# A nanobody against a PRD domain protein

The target is a PRD domain protein (TIGR03582 family) from Dielma fastidiosa.

Target sequence: MKLKYLDTILNNSDVSAEVSEEIVRCMKQVDEKLKQLKIEFSDENAEMVFTNHLVALTKRILSKEFIPDLDDSLMEGVSLQAMQLSEELVKDLFESHGCEVNKSELFLVATHIQLYLENRKDGKNNE

Starting nanobody, numbered sequentially along the chain: EVQLVESGGGVVQPGGSLRLSCAASGSDFGEKVWAWYRQAPGKQRELVALIILDTFTRSADSVKGRFTISRVNAKDTVYLQMNSLRPEDTALYYCYMLDFSYLQNEGYWGQGTLVTVSS

Predicted starting complex, target first:
């Protein structure tokens, strides 16, 4: 995740300076988790779209208002691995703000991780 | 008030193609789920294809390789390209959109467009 995208994203957002600072702090923590999990987006557009989504998720966590429960048929398209990595990536973001982990929000994060996993499916992913 | 308007349904011979459209009115740009569902007579409604956050797309196994969902940039419109149509694809096709700008709603459904594949 490129933290320089945050300035652009937050300049286009209607948030206070205090909320903006907390979002930056949260994104730095998630970036550390990405490095620990060795998740690296090869496409700058994919990385920017993911960063935008994580900011949107963080805003929802700060306001404690989440997306509605998604129908199971919509969620069938991601692997167990993508869901597990999604949880590892953002679980602490939820819990440090007094929120229970939300399955539908995990799924949205998992769609980005699923695309990452698919883009690295060239046989180097035997682990 | 958000409204979804489907179009592009019709009668086509097996092996033919159709392109369905779904346009939203009254919604803004934002994070969304778009999906196409279908319901054949006497059957339950089933997911056909989805696009999530403009990046993640999937099609149901029954239509994989034949149907493709897409969006047009700068428009609140989603398409379903339907190729190699079969009689079992005959159904009422519904557009669904969930807009994450409105966290209290369960999404919007169109009225449906009829696709008939007959020999």
């Amino acid at each position: 995740m490129k933290l320089k995208y945050l300035d652009t994203i937050l300049n286009n957002s209607d948030v206070s300076a205090e909320v903006s600072e907390e979002i930056v702090r949260c994104m730095k923590q998630v970036d550390e988790k990405l490095k620990q999990l060795k998740i690296e987006f090869s496409d700058e557009n994919a990385e920017m779209v993911f960063t935008n989504h994580l900011v949107a998720l963080t805003k929802r966590i700060l306001s404690k208002e989440f997306i509605p429960d998604l129908d199971d048929s919509l969620m069938e398209g991601v692997s167990l691995q993508a869901m597990q990595l999604s949880e590892e990536l953002v679980k602490d973001l939820f819990e440090s703000h007094g929120c229970e982990v939300n399955k539908s929000e995990l799924f949205l994060v998992a769609t980005h991780i699923q695309l990452y996993l698919e883009n690295r499916k060239d046989g180097k992913n035997n682990e | 008030e958000v409204q979804l308007v489907e179009s592009g349904g019709g009668v086509v011979q097996p092996g033919g193609s159709l392109r369905l459209s779904c346009a939203a009115s009254g919604s803004d740009f934002g994070e969304k789920v778009w999906a196409w569902y279908r319901q054949a007579p006497g059957k339950q409604r089933e997911l056909v294809a989805l696009i999530i956050l403009d990046t993640f797309t999937r099609s149901a196994d029954s239509v994989k390789g034949r149907f493709t969902i897409s969006r047009v940039n700068a428009k609140d419109t989603v398409y379903l390209q339907m190729n190699s149509l079969r009689p079992e694809d005959t159904a009422l096709y519904y557009c669904y959109m969930l807009d994450f700008s409105y966290l209290q709603n369960e999404g919007y459904w169109g009225q449906g467009t009829l696709v008939t594949v007959s020999s």

All structures and binding outcomes here are computer predictions, not measurements.

## CDR2 and CDR1

The first variant is I52H+F56L, in CDR2. Binder I52 rests on target F107 and T111, and F56 on target G77, V78, T111, Q114 and L115. With these edits, predicted affinity falls sharply. The pose shifts, H52 hydrogen-bonds to target T111, and L56 keeps only T111. Lost nonpolar packing may outweigh the new bond, though this variant cannot separate the edits. The starting design remains the template, the best so far.

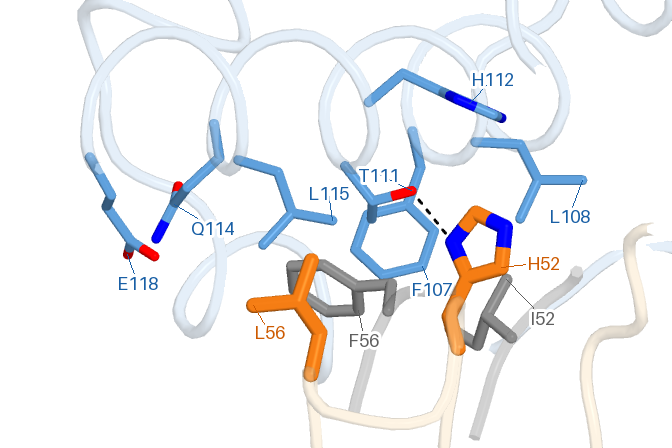
I52H+F56L near target F107, T111, Q114 and L115, with old side chains gray, new ones orange and target residues blue. In every panel, a dashed line is a polar contact in that particular model; the text goes by what most predictions agree on, which may be fewer bonds.

K32I changes a CDR1 lysine with no steady target contact. Provided it is present, the binder's hold is predicted to loosen greatly. I32 makes no steady contact either, but the pose moves and binder E31 loses its hydrogen bond to target H53. The effect may be indirect, through loop shape.

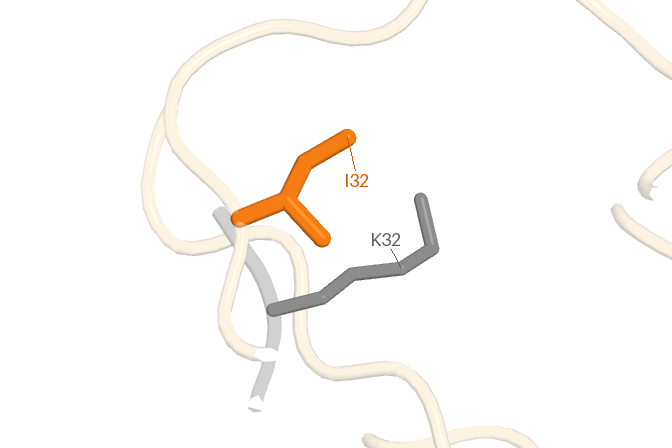
K32I, with no target residue close enough to draw.

In L50W+G107Q, CDR2's L50 touches target L74, while CDR3's G107 has no steady partner. The pair improves predicted binding and becomes the template. In a shifted pose, W50 packs against target L74 and hydrogen-bonds to its backbone, and Q107 reaches target P68. Tryptophan's broad ring and NH donor plausibly suit this site, but either edit could supply the gain.

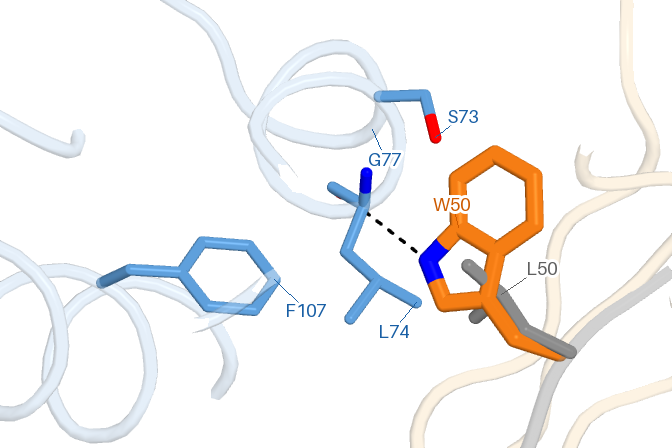
L50W beside target S73, L74, G77 and F107.

F56Y adds a hydroxyl to the ring lying on target G77, V78, T111, Q114 and L115. The predicted outcome is a loss of affinity. The binder repositions, Y56 touches only target Q114 and E118, and W50 loses its backbone bond. The hydroxyl may be hard to accommodate in the ring's former seat.

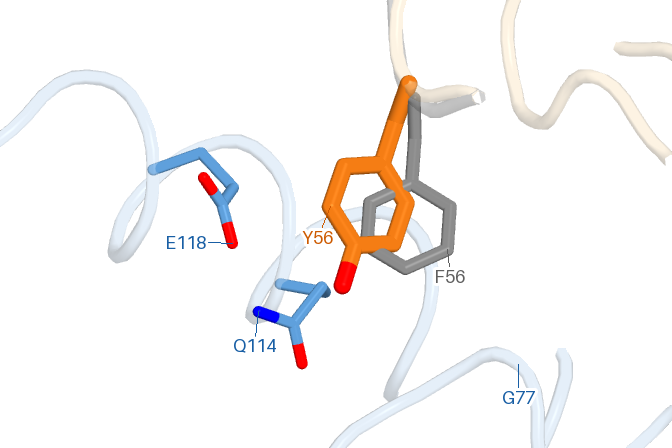
F56Y near target G77, Q114 and E118, with the old binder laid onto the new pose.

F56Y+L103D changes that ring again, along with a CDR3 leucine touching target S63. Modelled affinity falls. D103 forms a salt bridge with target K59, but Y56 again sits on target Q114 and E118, and W50 loses target L74. The salt bridge apparently cannot offset the tyrosine, and the template stands.

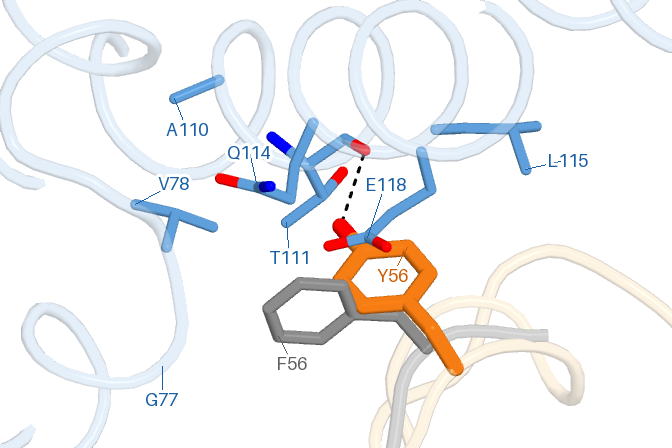
F56Y among target G77, V78, T111, Q114, L115 and E118, with the old binder laid onto the new pose.

## CDR3 and the surrounding contacts

N105V replaces a CDR3 asparagine that hydrogen-bonds to the backbone of target F66 and touches target I67. With it, the binder's hold is expected to tighten. V105 gives up the bond but keeps I67, and binder E31 gains target V49 and a hydrogen bond to target H112. A nonpolar side chain probably suits the neighboring isoleucine better than an amide does. The template now carries L50W+N105V+G107Q.

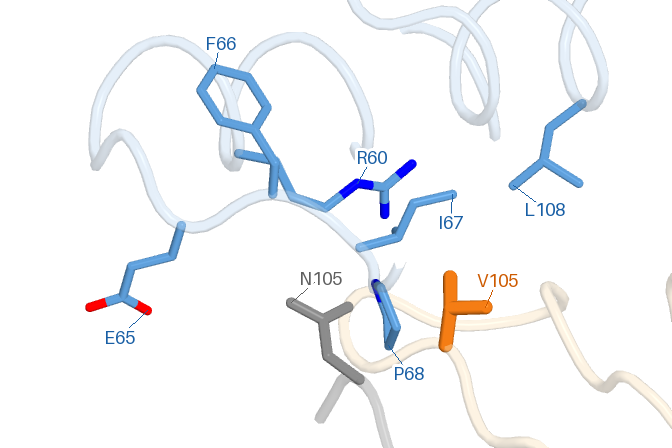
N105V near target F66, I67, P68 and L108.

F100Y alters a CDR3 ring packed against target L108 and T111. It has little effect on predicted binding, and the template is kept. Y100 retains both contacts and adds a hydrogen bond to T111. That bond may only repay the cost of taking the hydroxyl out of water.

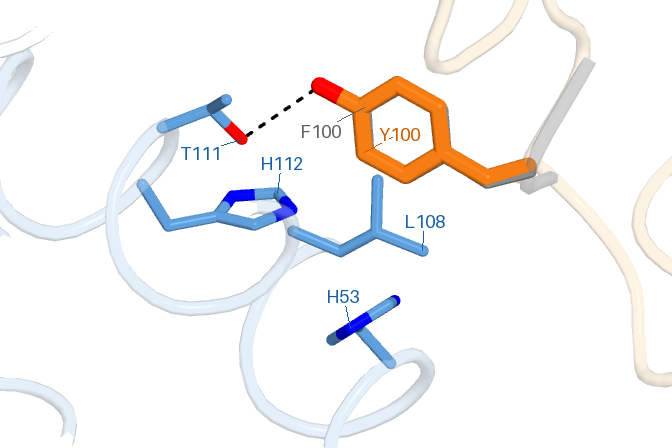
F100Y beside target H53, L108, T111 and H112.

E31Y+R58L replaces two charged residues. Binder E31 touches target V49 and hydrogen-bonds to target H112, while CDR2's R58 bonds to the backbone of target G77. The prediction is a large loss of affinity. Y31 and L58 still touch the same partners, but both hydrogen bonds disappear. Packing alone seems a poor substitute, though each edit's share is unknown.

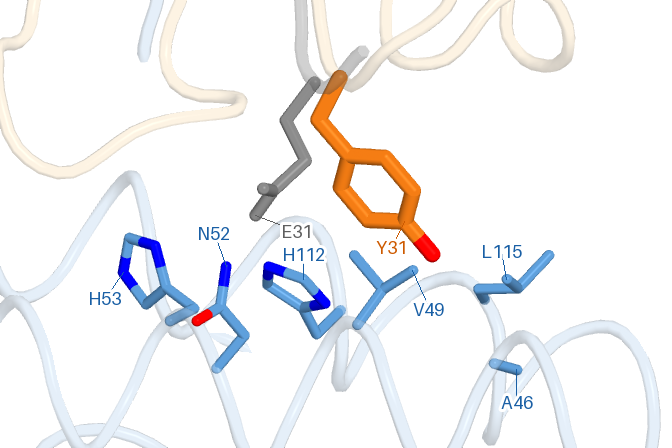
E31Y near target V49, H53 and H112.

Y96I+S101D changes CDR3's Y96, which leans on target L74, and S101, which grazes target N52. Computed affinity drops steeply. I96 scarcely reaches L74, D101 has no steady partner, and binder Y37 and W50 lose packing on target D71 and the bond to target L74, respectively. Isoleucine may be too short here, although the added charge could also matter.

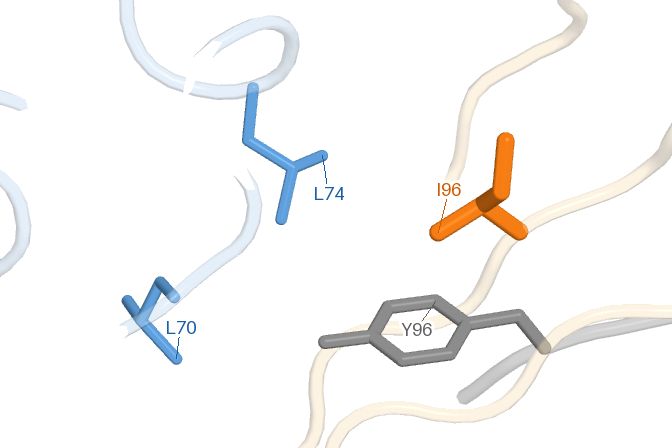
Y96I beside target L70 and L74.

S101K changes only the serine that brushes target N52. The binder's hold is predicted to stay about the same. K101 also makes only glancing contact, suggesting that a flexible, charged side chain can remain in solvent here.

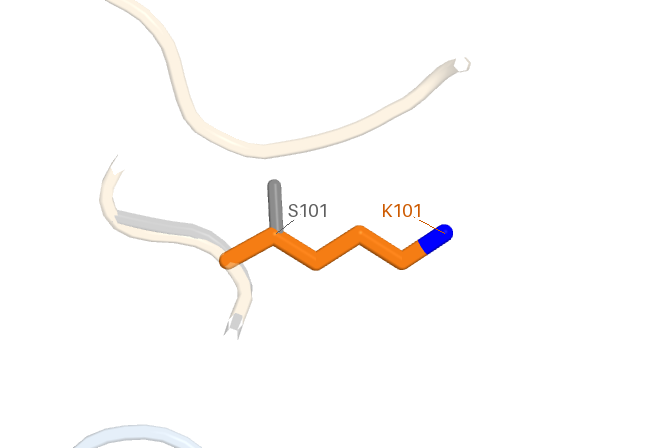
S101K, with no target residue near enough to show.

Y102W enlarges a CDR3 ring that skims target A56 and R60. It leaves predicted binding essentially unchanged. W102 skims the same pair, so the extra surface probably goes unused. Neither S101K nor Y102W enters the template.

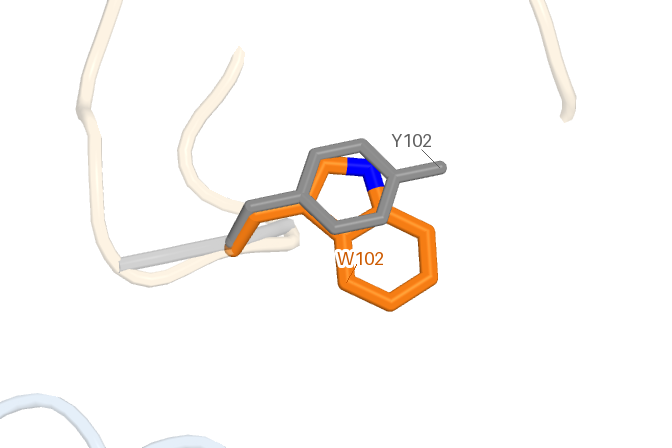
Y102W, with no target residue within drawing distance.

## Around target L74 and the F107–E118 stretch

W50Q+I52V shrinks two CDR2 residues. Binder W50 covers target L74, E76 and G77 and bonds to the L74 backbone, while I52 touches target G77, F107 and T111. No clear change in affinity is predicted, so the template stays. Q50 hydrogen-bonds to the backbones of both L74 and G77. V52 loses F107, but binder V33 picks up target L74 and F107. Backbone bonding and a neighbor's packing may compensate for the lost bulk.

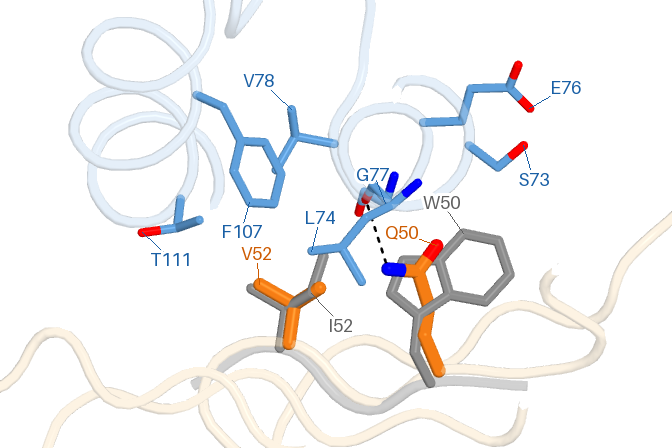
W50Q+I52V near target L74, E76, G77, F107 and T111.

I52G+Y96K removes the side chain on target G77, F107 and T111 and replaces the ring on target L74. Predicted affinity falls a long way. G52 has no steady contact, K96 forms a salt bridge with target D71, and binder Y37 and L47 lose packing on target D71 and L74, respectively. One charge pair probably cannot replace two nonpolar supports, though neither edit is isolated.

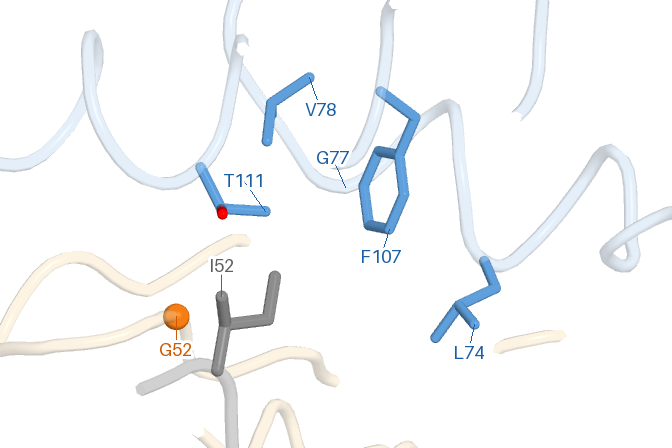
I52G near target G77, V78, F107 and T111.

L98F enlarges a CDR3 residue resting on target L70. With it, the modelled hold stays much as it was, and the template keeps leucine. F98 also reaches target L108, but binder F100 loses target T111, so gain and loss may cancel.

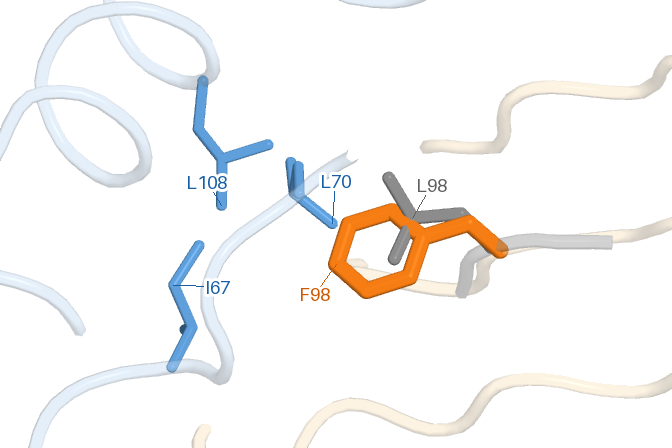
L98F among target I67, L70 and L108.

F100N exchanges the ring on target L108 and T111 for a small amide. It greatly weakens predicted binding. N100 hydrogen-bonds to target H53 but loses both packing contacts, and binder L103 loses its backbone bond to target R60. Since tyrosine is tolerated, the ring's broad surface is probably what matters.

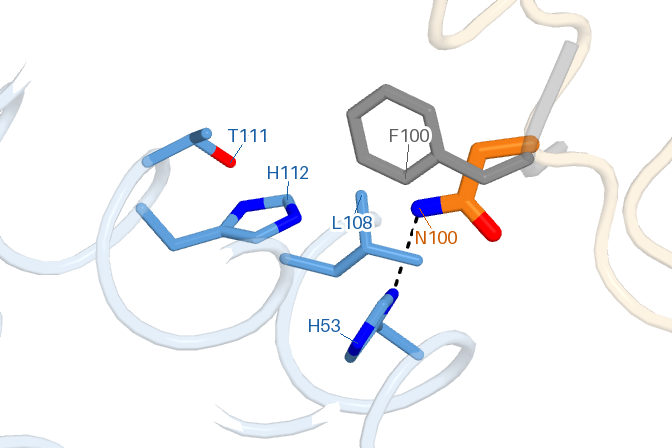
F100N beside target H53, L108, T111 and H112.

I52V alone trims one carbon from the residue on target G77, F107 and T111. The predicted outcome is no real change, and the edit is not kept. V52 retains G77 and T111, while binder V33 again takes over F107. A branched nonpolar residue seems sufficient, consistent with the poor showing of the histidine and glycine variants.

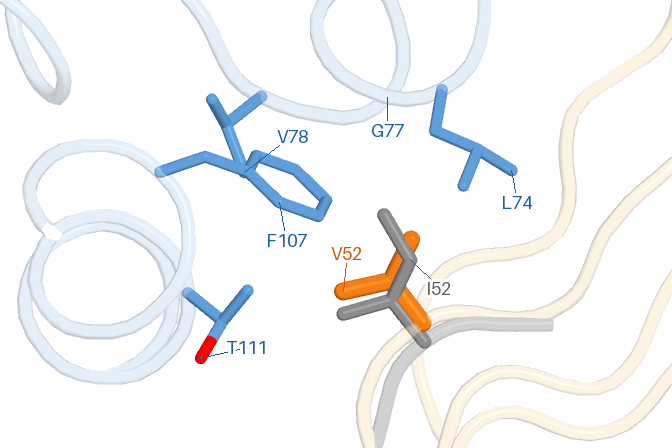
I52V near target G77, F107 and T111.

F56L alone replaces a ring that now lies on target Q114, L115 and E118. Computed affinity holds steady, and the template is unchanged. L56 keeps all three contacts, and binder R58 gains a salt bridge with target E118. Aromaticity thus seems unnecessary here. This casts suspicion on I52H in the first variant, although that had a different template and pose.

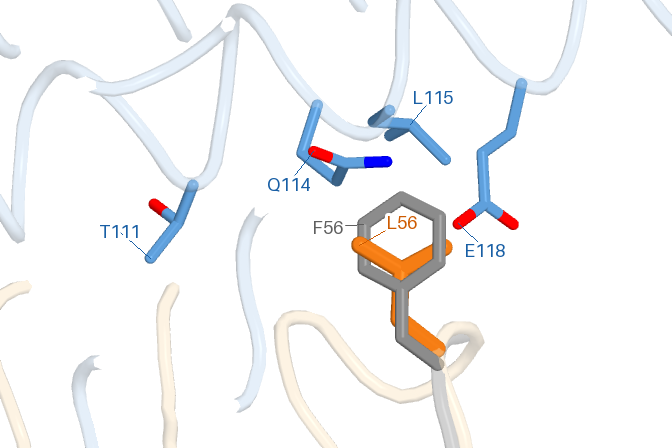
F56L beside target T111, Q114, L115 and E118.

L98W+S101Y enlarges the leucine on target L70 and the serine grazing target N52. The binder's hold is predicted to loosen markedly. W98 reaches target L70 and L108, Y101 has no steady contact, and binder Y37, I52 and F100 each lose a packing contact. Tryptophan may crowd its neighbors more than phenylalanine does, but S101Y could also be responsible.

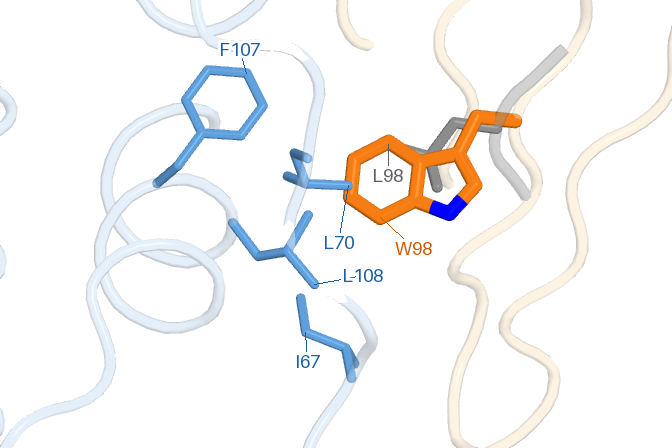
L98W among target I67, L70, F107 and L108.

## What the target wants

The best design carries L50W+N105V+G107Q. It is predicted to bind far better than the start, with a confidently modelled interface.

Final sequence: EVQLVESGGGVVQPGGSLRLSCAASGSDFGEKVWAWYRQAPGKQRELVAWIILDTFTRSADSVKGRFTISRVNAKDTVYLQMNSLRPEDTALYYCYMLDFSYLQVEQYWGQGTLVTVSS

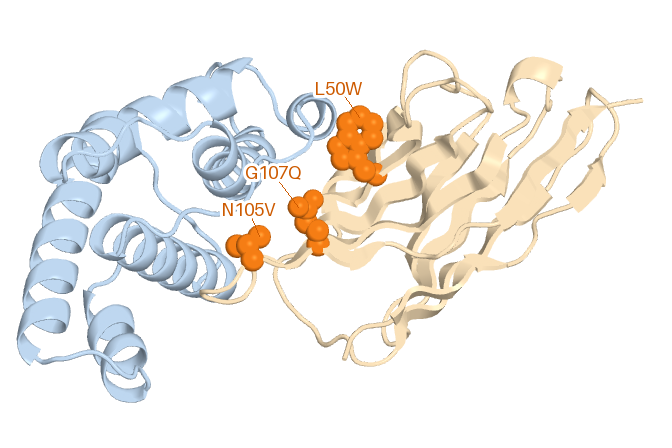
The whole final complex, target pale blue and binder pale orange, with side chains that differ from the start as orange spheres.

The predictions favor nonpolar cover over target I67, L70, L74, F107, L108, T111 and L115. On the binder, that means an aromatic ring at 100, isoleucine or valine at 52, phenylalanine or leucine at 56 and 98, and valine at 105. Y96 is best retained against target L74, though it was only changed in pairs.

They also favor hydrogen bonds around that packing. Position 50 appears to suit a donor to the target L74 backbone: tryptophan, or glutamine alongside V52. Binder E31 bonds to target H112, Y37 to target D71 and R58 to the target G77 backbone. Q107, which arrived with W50, ends up against target L70. Positions 101 and 102 offer little contact, and their single edits gain nothing.

The predictions argue against K32I, F56Y and F100N individually. Replacing E31 and R58 together, histidine or glycine at 52, and tryptophan at 98 are suspect on the evidence of paired edits. Across these variants, trading nonpolar packing for a single new hydrogen bond or salt bridge never improves predicted binding.